Scientist: The target is PhaE, an archaeal poly(3-hydroxyalkanoate) polymerase subunit: MENGREEYMDSVEKLLDSLALIRKIPQFRAFMPIRVIEVTEEALLSYSRISASLASSIAEYYMLLSATSLEASRKAALKMAEIKDGEKARKAWIDVFEQEFNELFRSQRFGNVVNNIITSYADLLKSIAGIVEVYFKELGLPTRSEMDSVYREMVKMKRDIANLADEMKRLKEDIERRKDENIHNAALAK

The starting design is a 90-residue minibinder: MNLDIILFINPELFDIFEFLALIKAESDEEEKKELIEDAIEFVEKVLEYADEIKEEMEEDEDFDELSYRILRMFRKFLEYLLEKLKKKRN

Computed backbone of the complex, before any changes:
Amino acid sequence: MENGREEYMDSVEKLLDSLALIRKIPQFRAFMPIRVIEVTEEALLSYSRISASLASSIAEYYMLLSATSLEASRKAALKMAEIKDGEKARKAWIDVFEQEFNELFRSQRFGNVVNNIITSYADLLKSIAGIVEVYFKELGLPTRSEMDSVYREMVKMKRDIANLADEMKRLKEDIERRKDENIHNAALAK
Amino acid sequence: MNLDIILFINPELFDIFEFLALIKAESDEEEKKELIEDAIEFVEKVLEYADEIKEEMEEDEDFDELSYRILRMFRKFLEYLLEKLKKKRN
């Protein structure tokens, strides 16, 4: 697992080196804004580190399962050697396995590994979404956040229209009240 | 030693991890609520499958008690997760 992770990170570093060399080519700099190049390099490094973390967590998950199975097999073999009755020996073997796996599933370490898988996967999804959003902006395509912004502005406009309608209704009522006051005041002057 | 049940359970378990990751990554509260509903439906369907497998094991002439106990532990986890998802829906 560690060797595979190191080979993966080496490959990422080579890609980043290639991107740095491409960035120095004048024709490429003219077609790709420096901001996009900087974000792309940062995003690839971040994605690579998160991917390695996820893979490491999944590997540890399988390592815990394998280690628990091996320990359960060892303990079960010792218990079976003490038992002459084949059915009782089989039952003891099953009981040892159930106990060892139950202990693993209740352990803090297992919970931490599962949480690391979920967290790394969520971070990876966020990292990918960030990369896609940068490229959509450079291609002139609407991003999810831009579409959400348009939707929020539409809701605000609908609210503003409703408020204006209420303001017009209140103004109409004020005008009618002033008419009534003017009629009353004119009557009193006489 | 037959641990084939773990190979059956693992794909379902990792699909659940993916749902939980999608929920955690989502910032839009309406979309998150939809993901929670989808996760609840998926977990309920997996519980249905687990119960079908459990019934098949109980009727099998070559009853595999270890696999049965592992499936029961997985089912308890699914029930716990379902309860947590339903609370988070509110």

Where do they meet?

Colleague: On a helical, largely hydrophobic surface of the target. The binder's first helix runs from target Ile58, Tyr61 and Tyr62 across to the stretch between Val114 and Lys126. Its third helix lies along the target from Trp93 to Phe105, where aromatic residues mix with the acidic Asp95 and Glu98. All structures and outcomes here are computed, not measured.

Scientist: Each round mutates the binder, and is built on and compared with the best design so far. Does Met1Leu + Leu22Phe + Ala25Tyr reduce binding?

Colleague: Yes, predicted binding falls sharply, and no reliable placement on the target remains. Leu22 originally touches target Leu125, and Ala25 nestles against Ala122, Leu125 and Lys126, while Met1 has no lasting contact. The rings may crowd that patch, but no single mutation can be blamed.

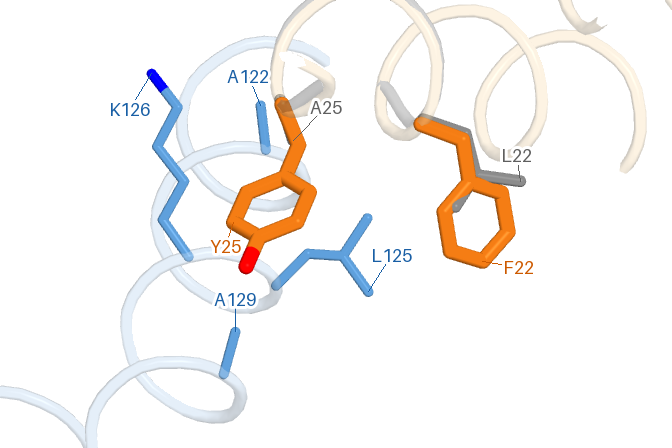
Ala25Tyr and Leu22Phe near target Ala122, Leu125 and Lys126, with old side chains gray, new ones orange and target residues blue. The close-ups each come from a single predicted structure, whose polar contacts are dashed; the text follows the consensus of the predictions, so the two can differ.

Scientist: Would the binder bind better or worse after Ile70Met?

Colleague: Better, by the prediction, so Met70 is carried forward. Ile70, in the third helix, has no consistent partner, whereas methionine meets target Phe101. Its longer, flexible chain probably reaches a ring that branched isoleucine cannot. The binder also resettles, giving up Asn10's hydrogen bond to target Tyr62.

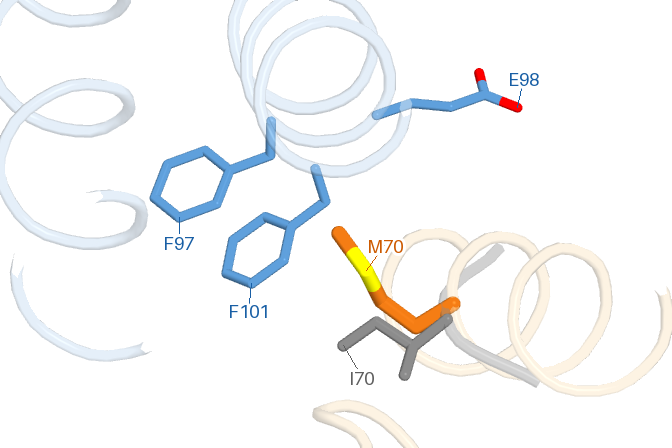
Ile70Met beside target Phe97, Glu98 and Phe101.

Scientist: How does the Ile9Glu variant fare?

Colleague: About equally in the model, so Ile9 stays. Either side chain leans on target Tyr62 from the first helix, suggesting that glutamate's carbon stem can stand in for isoleucine. Binder Ile5 also picks up target Phe101, without evident benefit.

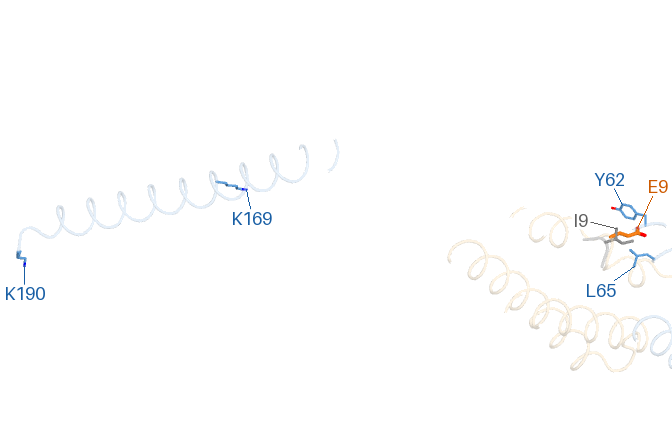
Ile9Glu with target Tyr62 and Leu65.

Scientist: Is Glu18Lys + Glu65Val + Arg69Lys a gain, a loss or neutral?

Colleague: A large predicted loss, with no convincing complex, so the set is dropped. Before the change, Glu18 rests against target Tyr121, Glu65 against Ile94, and Arg69 forms salt bridges with Asp95 and Glu98. Lysine keeps arginine's charge but lacks its broad hydrogen-bonding head. That could matter, as could the charge reversal at 18 or the shorter side chain at 65.

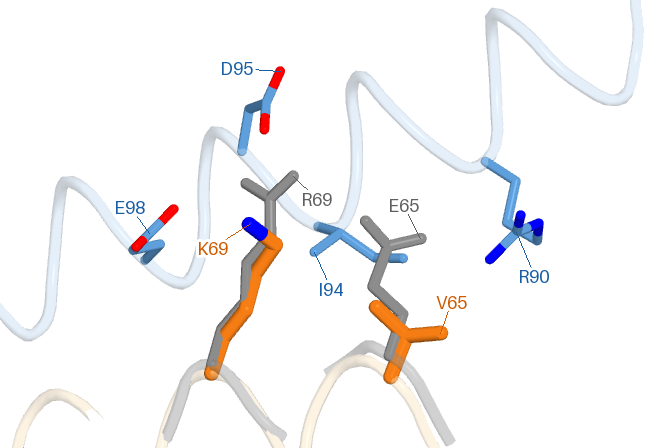
Arg69Lys and Glu65Val near target Arg90, Ile94, Asp95 and Glu98.

Scientist: Would Ala21Phe be a step backward?

Colleague: Yes, modelled binding worsens greatly, and the binder finds no dependable position. Ala21 sits in the first helix, directly against target Tyr121 and Ala122. A methyl group lets the helices approach closely, and a phenyl ring presumably props them apart. Alanine stays.

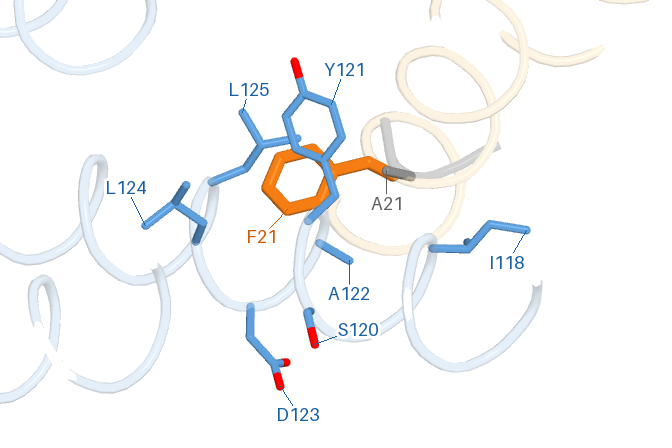
Ala21Phe among target Ile118, Tyr121, Ala122 and Leu125.

Scientist: Is Glu65Phe expected to keep, gain or lose binding?

Colleague: It is likely to lose binding, so Glu65 is retained. Both side chains touch target Ile94, though the binder moves with phenylalanine. The contacts don't explain the loss, but an acid may suit the nearby target Arg90 better than a ring does.

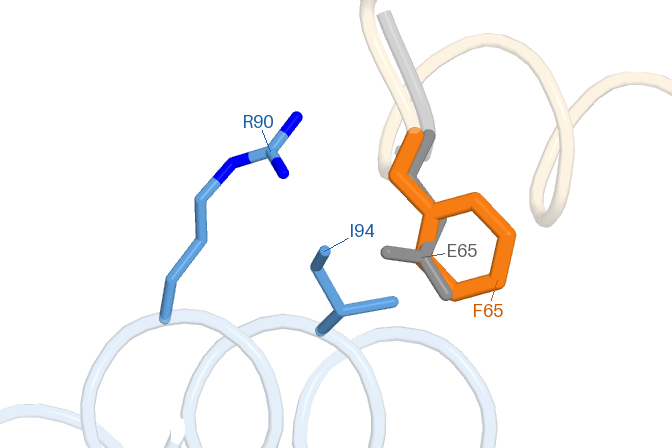
Glu65Phe beside target Arg90 and Ile94.

Scientist: Does Phe77Tyr reduce binding?

Colleague: No, it increases predicted binding, and Tyr77 joins the best design so far. Either ring, on the third helix, meets target Phe110. The binder readjusts, losing the contacts of Phe17 with target Ile117 and Leu66 with target Phe97. No hydrogen bond appears for the added hydroxyl, so the reason for the gain is unclear.

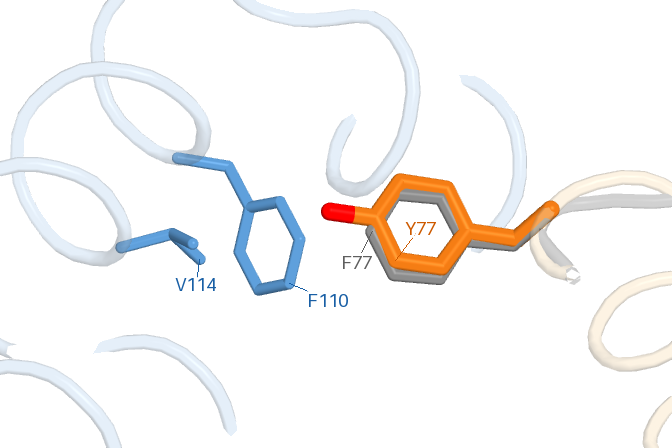
Phe77Tyr next to target Phe110 and Val114.

Scientist: Better or worse after Leu35Thr?

Colleague: Neither, it should be similar, and Leu35 stays. This second-helix position engages the target with neither side chain, which probably explains the indifference. Binder Leu66 regains target Phe97, to no clear effect.

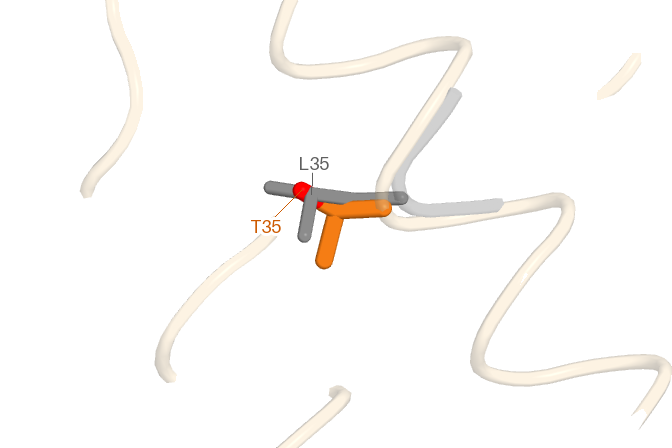
Leu35Thr, with no target residue close enough to draw.

Scientist: And how does Met57Leu compare?

Colleague: It is predicted to fare about equally, and is not adopted. It exchanges one hydrophobic side chain for another in the second helix, again away from the target. A salt bridge appears between binder Glu65 and target Arg90 without changing the outcome.

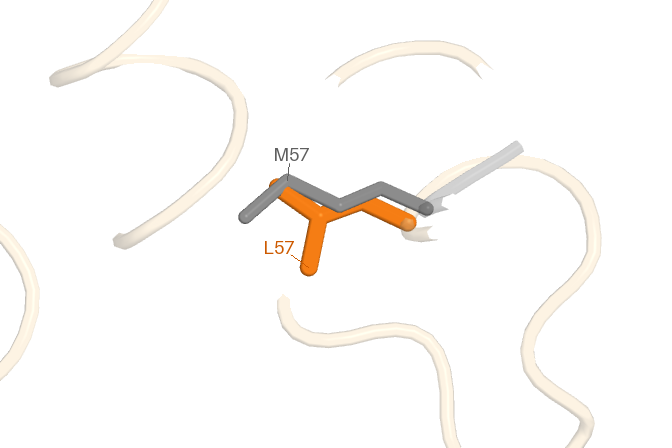
Met57Leu, with no target residue within drawing range.

Scientist: Gain, loss or neutral for Arg69Tyr?

Colleague: A computed loss, so Arg69 remains. Tyrosine preserves the contact with target Ile94 but forfeits the salt bridges to Asp95 and Glu98. The binder shifts, with Glu65 reaching target Arg90 and Leu66 reaching Phe97, yet these don't compensate. That acidic patch seems to want a positive partner.

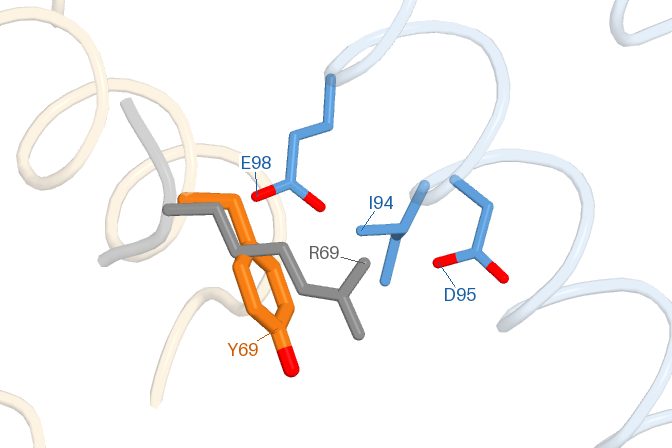
Arg69Tyr facing target Ile94, Asp95 and Glu98.

Scientist: Would Lys24Asp + Arg69Leu + Met73Tyr set the binder back?

Colleague: Yes, severely in the prediction, which offers no trustworthy docking, so none is kept. Lys24 normally lies along target Thr119 and Ala122, and Met73 against Glu98, Phe101 and Asn102. Leucine cannot make Arg69's salt bridges, which fits the previous round, but the short aspartate or bulky tyrosine could also contribute.

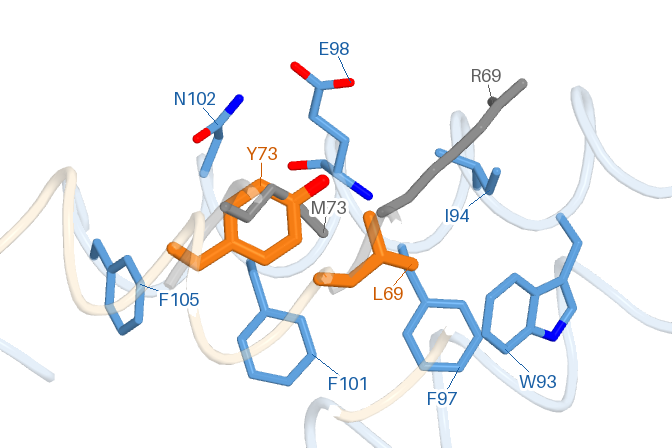
Met73Tyr and Arg69Leu near target Asp95's neighbour Ile94, along with Glu98, Phe101 and Asn102.

Scientist: Should Asn10Leu keep, gain or lose binding?

Colleague: It is expected to lose a great deal, so Asn10 stays. Asparagine hydrogen-bonds from the first helix to target Tyr61. Leucine is similar in size, but its side chain cannot make that bond. The binder moves, with Leu10 and Phe14 settling against target Tyr62. Nonpolar contact is apparently a poor substitute for this polar anchor.

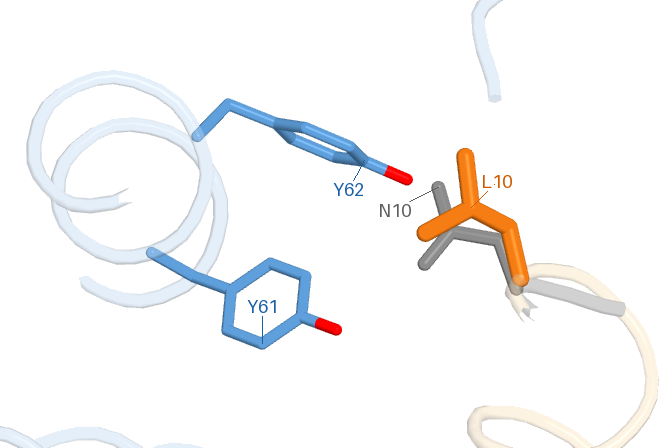
Asn10Leu with target Tyr61 and Tyr62.

Scientist: Does Glu31Lys weaken binding?

Colleague: No, predicted binding holds, and Glu31 is left in place. Glutamate, in the second helix, has no regular partner, while lysine forms a salt bridge with target Asp148 as the binder repositions. That pair lies outside the main site, where exposure to water may make it worth little.

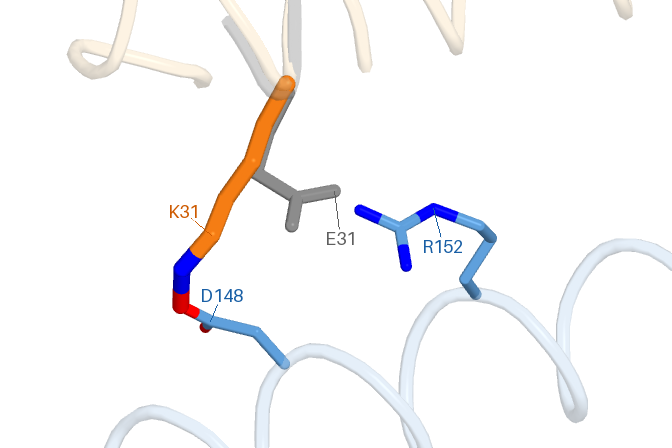
Glu31Lys near target Asp148 and Arg152.

Scientist: Would binding be better or worse with Leu66Met?

Colleague: Neither, the model suggests, so Leu66 stays. At this stage leucine only grazes target Ile94 and Phe97. Methionine engages both, plus Trp93, in a shifted arrangement. Either hydrophobic side chain seems adequate at this third-helix position.

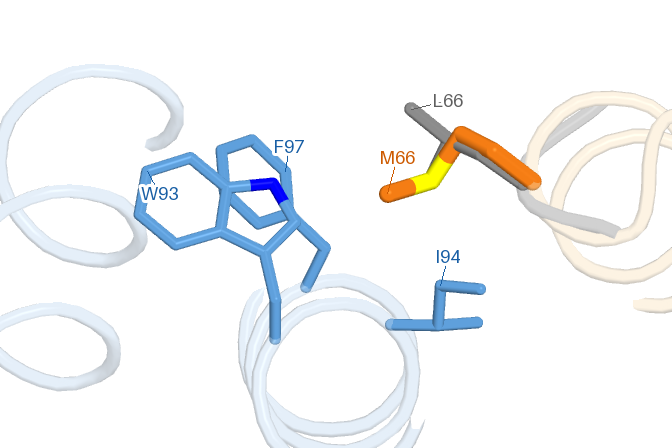
Leu66Met against target Trp93, Ile94 and Phe97.

Scientist: How does Ile6Tyr + Phe8Arg + Met73Leu fare?

Colleague: It fares better in the prediction, and all three are carried forward. Tyr6 reaches target Leu65, whereas Ile6 has no stable contact. Leu73 keeps methionine's partners, target Glu98, Phe101 and Asn102, and adds Phe105. Position 8 is free of the target before and after. The binder also shifts, restoring Leu66's contact with target Phe97. Fuller hydrophobic coverage is a plausible cause, but the credit belongs to the set.

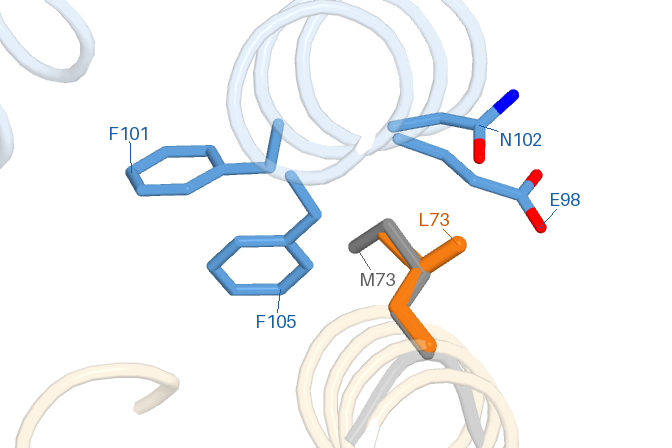
Met73Leu among target Glu98, Phe101, Asn102 and Phe105.

Scientist: How would you label Phe17Ala: gain, loss or neutral?

Colleague: A heavy predicted loss, so Phe17 stays. Its ring covers target Val114 and Ile118, while alanine merely brushes Ile118. As the binder moves, Phe14 loses target Ile117 and Ala21 loses Ile118, though Glu65 gains a salt bridge to Arg90. The ring probably fills a hydrophobic space and helps seat the whole first helix.

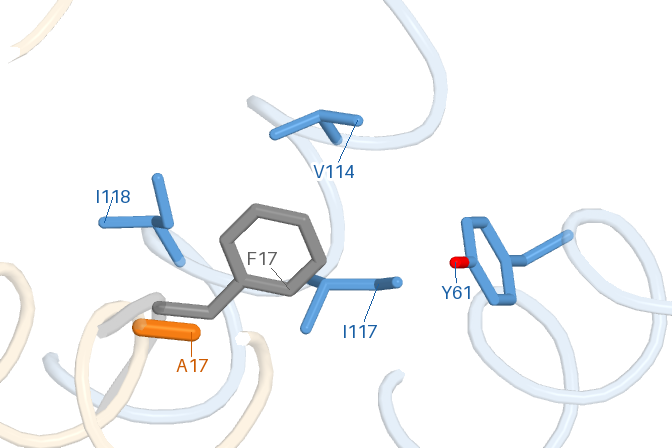
Phe17Ala beside target Val114, Ile117 and Ile118.

Scientist: Is Glu31Ile a step backward?

Colleague: No, in the model it is more like standing still, and it is not taken up. The binder adjusts and isoleucine touches target Asp148 and Tyr151, where glutamate has no firm contact. As with lysine, reaching this outlying patch seems to add little.

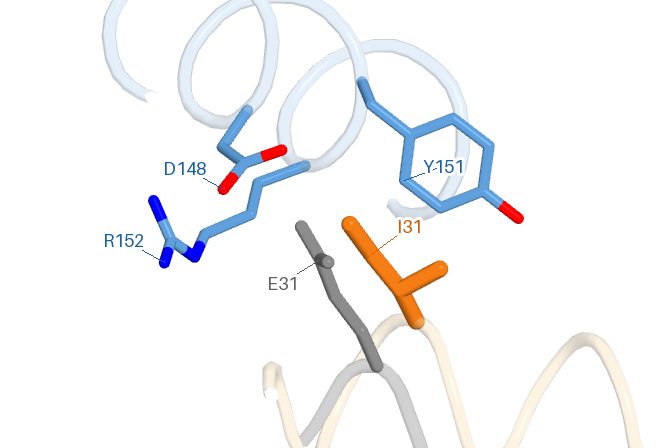
Glu31Ile near target Asp148, Tyr151 and Arg152.

Scientist: Is Asn10Gln likely to keep, gain or lose binding?

Colleague: It is predicted to keep it, so Asn10 remains. In the best design so far, asparagine hydrogen-bonds to both target Tyr61 and Tyr62. Glutamine keeps the bond to Tyr61 and rests against both rings. The binder shifts, bringing Phe14 to target Tyr62 and Glu65 to Arg90. Set beside the leucine result, this suggests that the amide's bond to Tyr61 matters more than its exact reach.

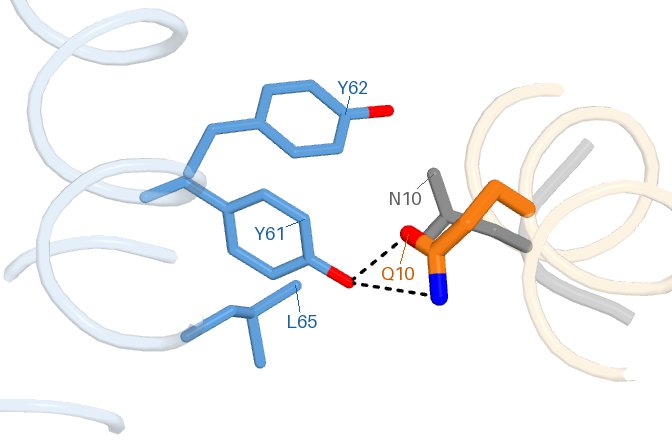
Asn10Gln with target Tyr61, Tyr62 and Leu65.

Scientist: Which design comes out best overall?

Colleague: The one carrying Ile6Tyr + Phe8Arg + Ile70Met + Met73Leu + Phe77Tyr. It is predicted to bind far better than the start, with a confidently modelled interface: MNLDIYLRINPELFDIFEFLALIKAESDEEEKKELIEDAIEFVEKVLEYADEIKEEMEEDEDFDELSYRMLRLFRKYLEYLLEKLKKKRN

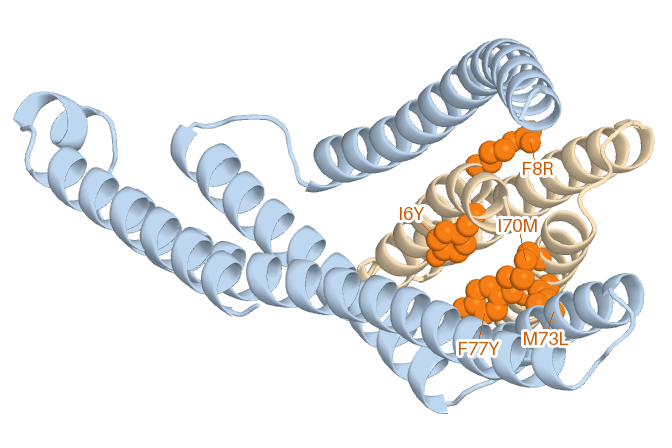
The final complex, with the target pale blue, the binder pale orange and side chains that differ from the start as orange spheres.

Scientist: So what does this target want from a binder?

Colleague: The predictions favor two helices presenting well-fitted hydrophobic side chains, with a few polar anchors. On the first helix, they favor an amide at 10 for target Tyr61, a large ring at 17 over Val114 and Ile118, and a small residue at 21 against Tyr121 and Ala122. Phe14 adds cover over target Ile58, Tyr61 and Ile117. On the third, they favor glutamate over phenylalanine at 65, leucine or methionine at 66, arginine at 69 for target Asp95 and Glu98, methionine at 70 for Phe101, and tyrosine at 77 for Phe110. Tyr6 and Leu73 are supported only as part of a combination, and the case for keeping Ala25 small also rests on a combined change.

They disfavor adding bulk at 21, hollowing out 17, or removing the hydrogen bond at 10 or the positive charge at 69. The second-helix changes bring no predicted gain, even when they create contacts beyond the main site.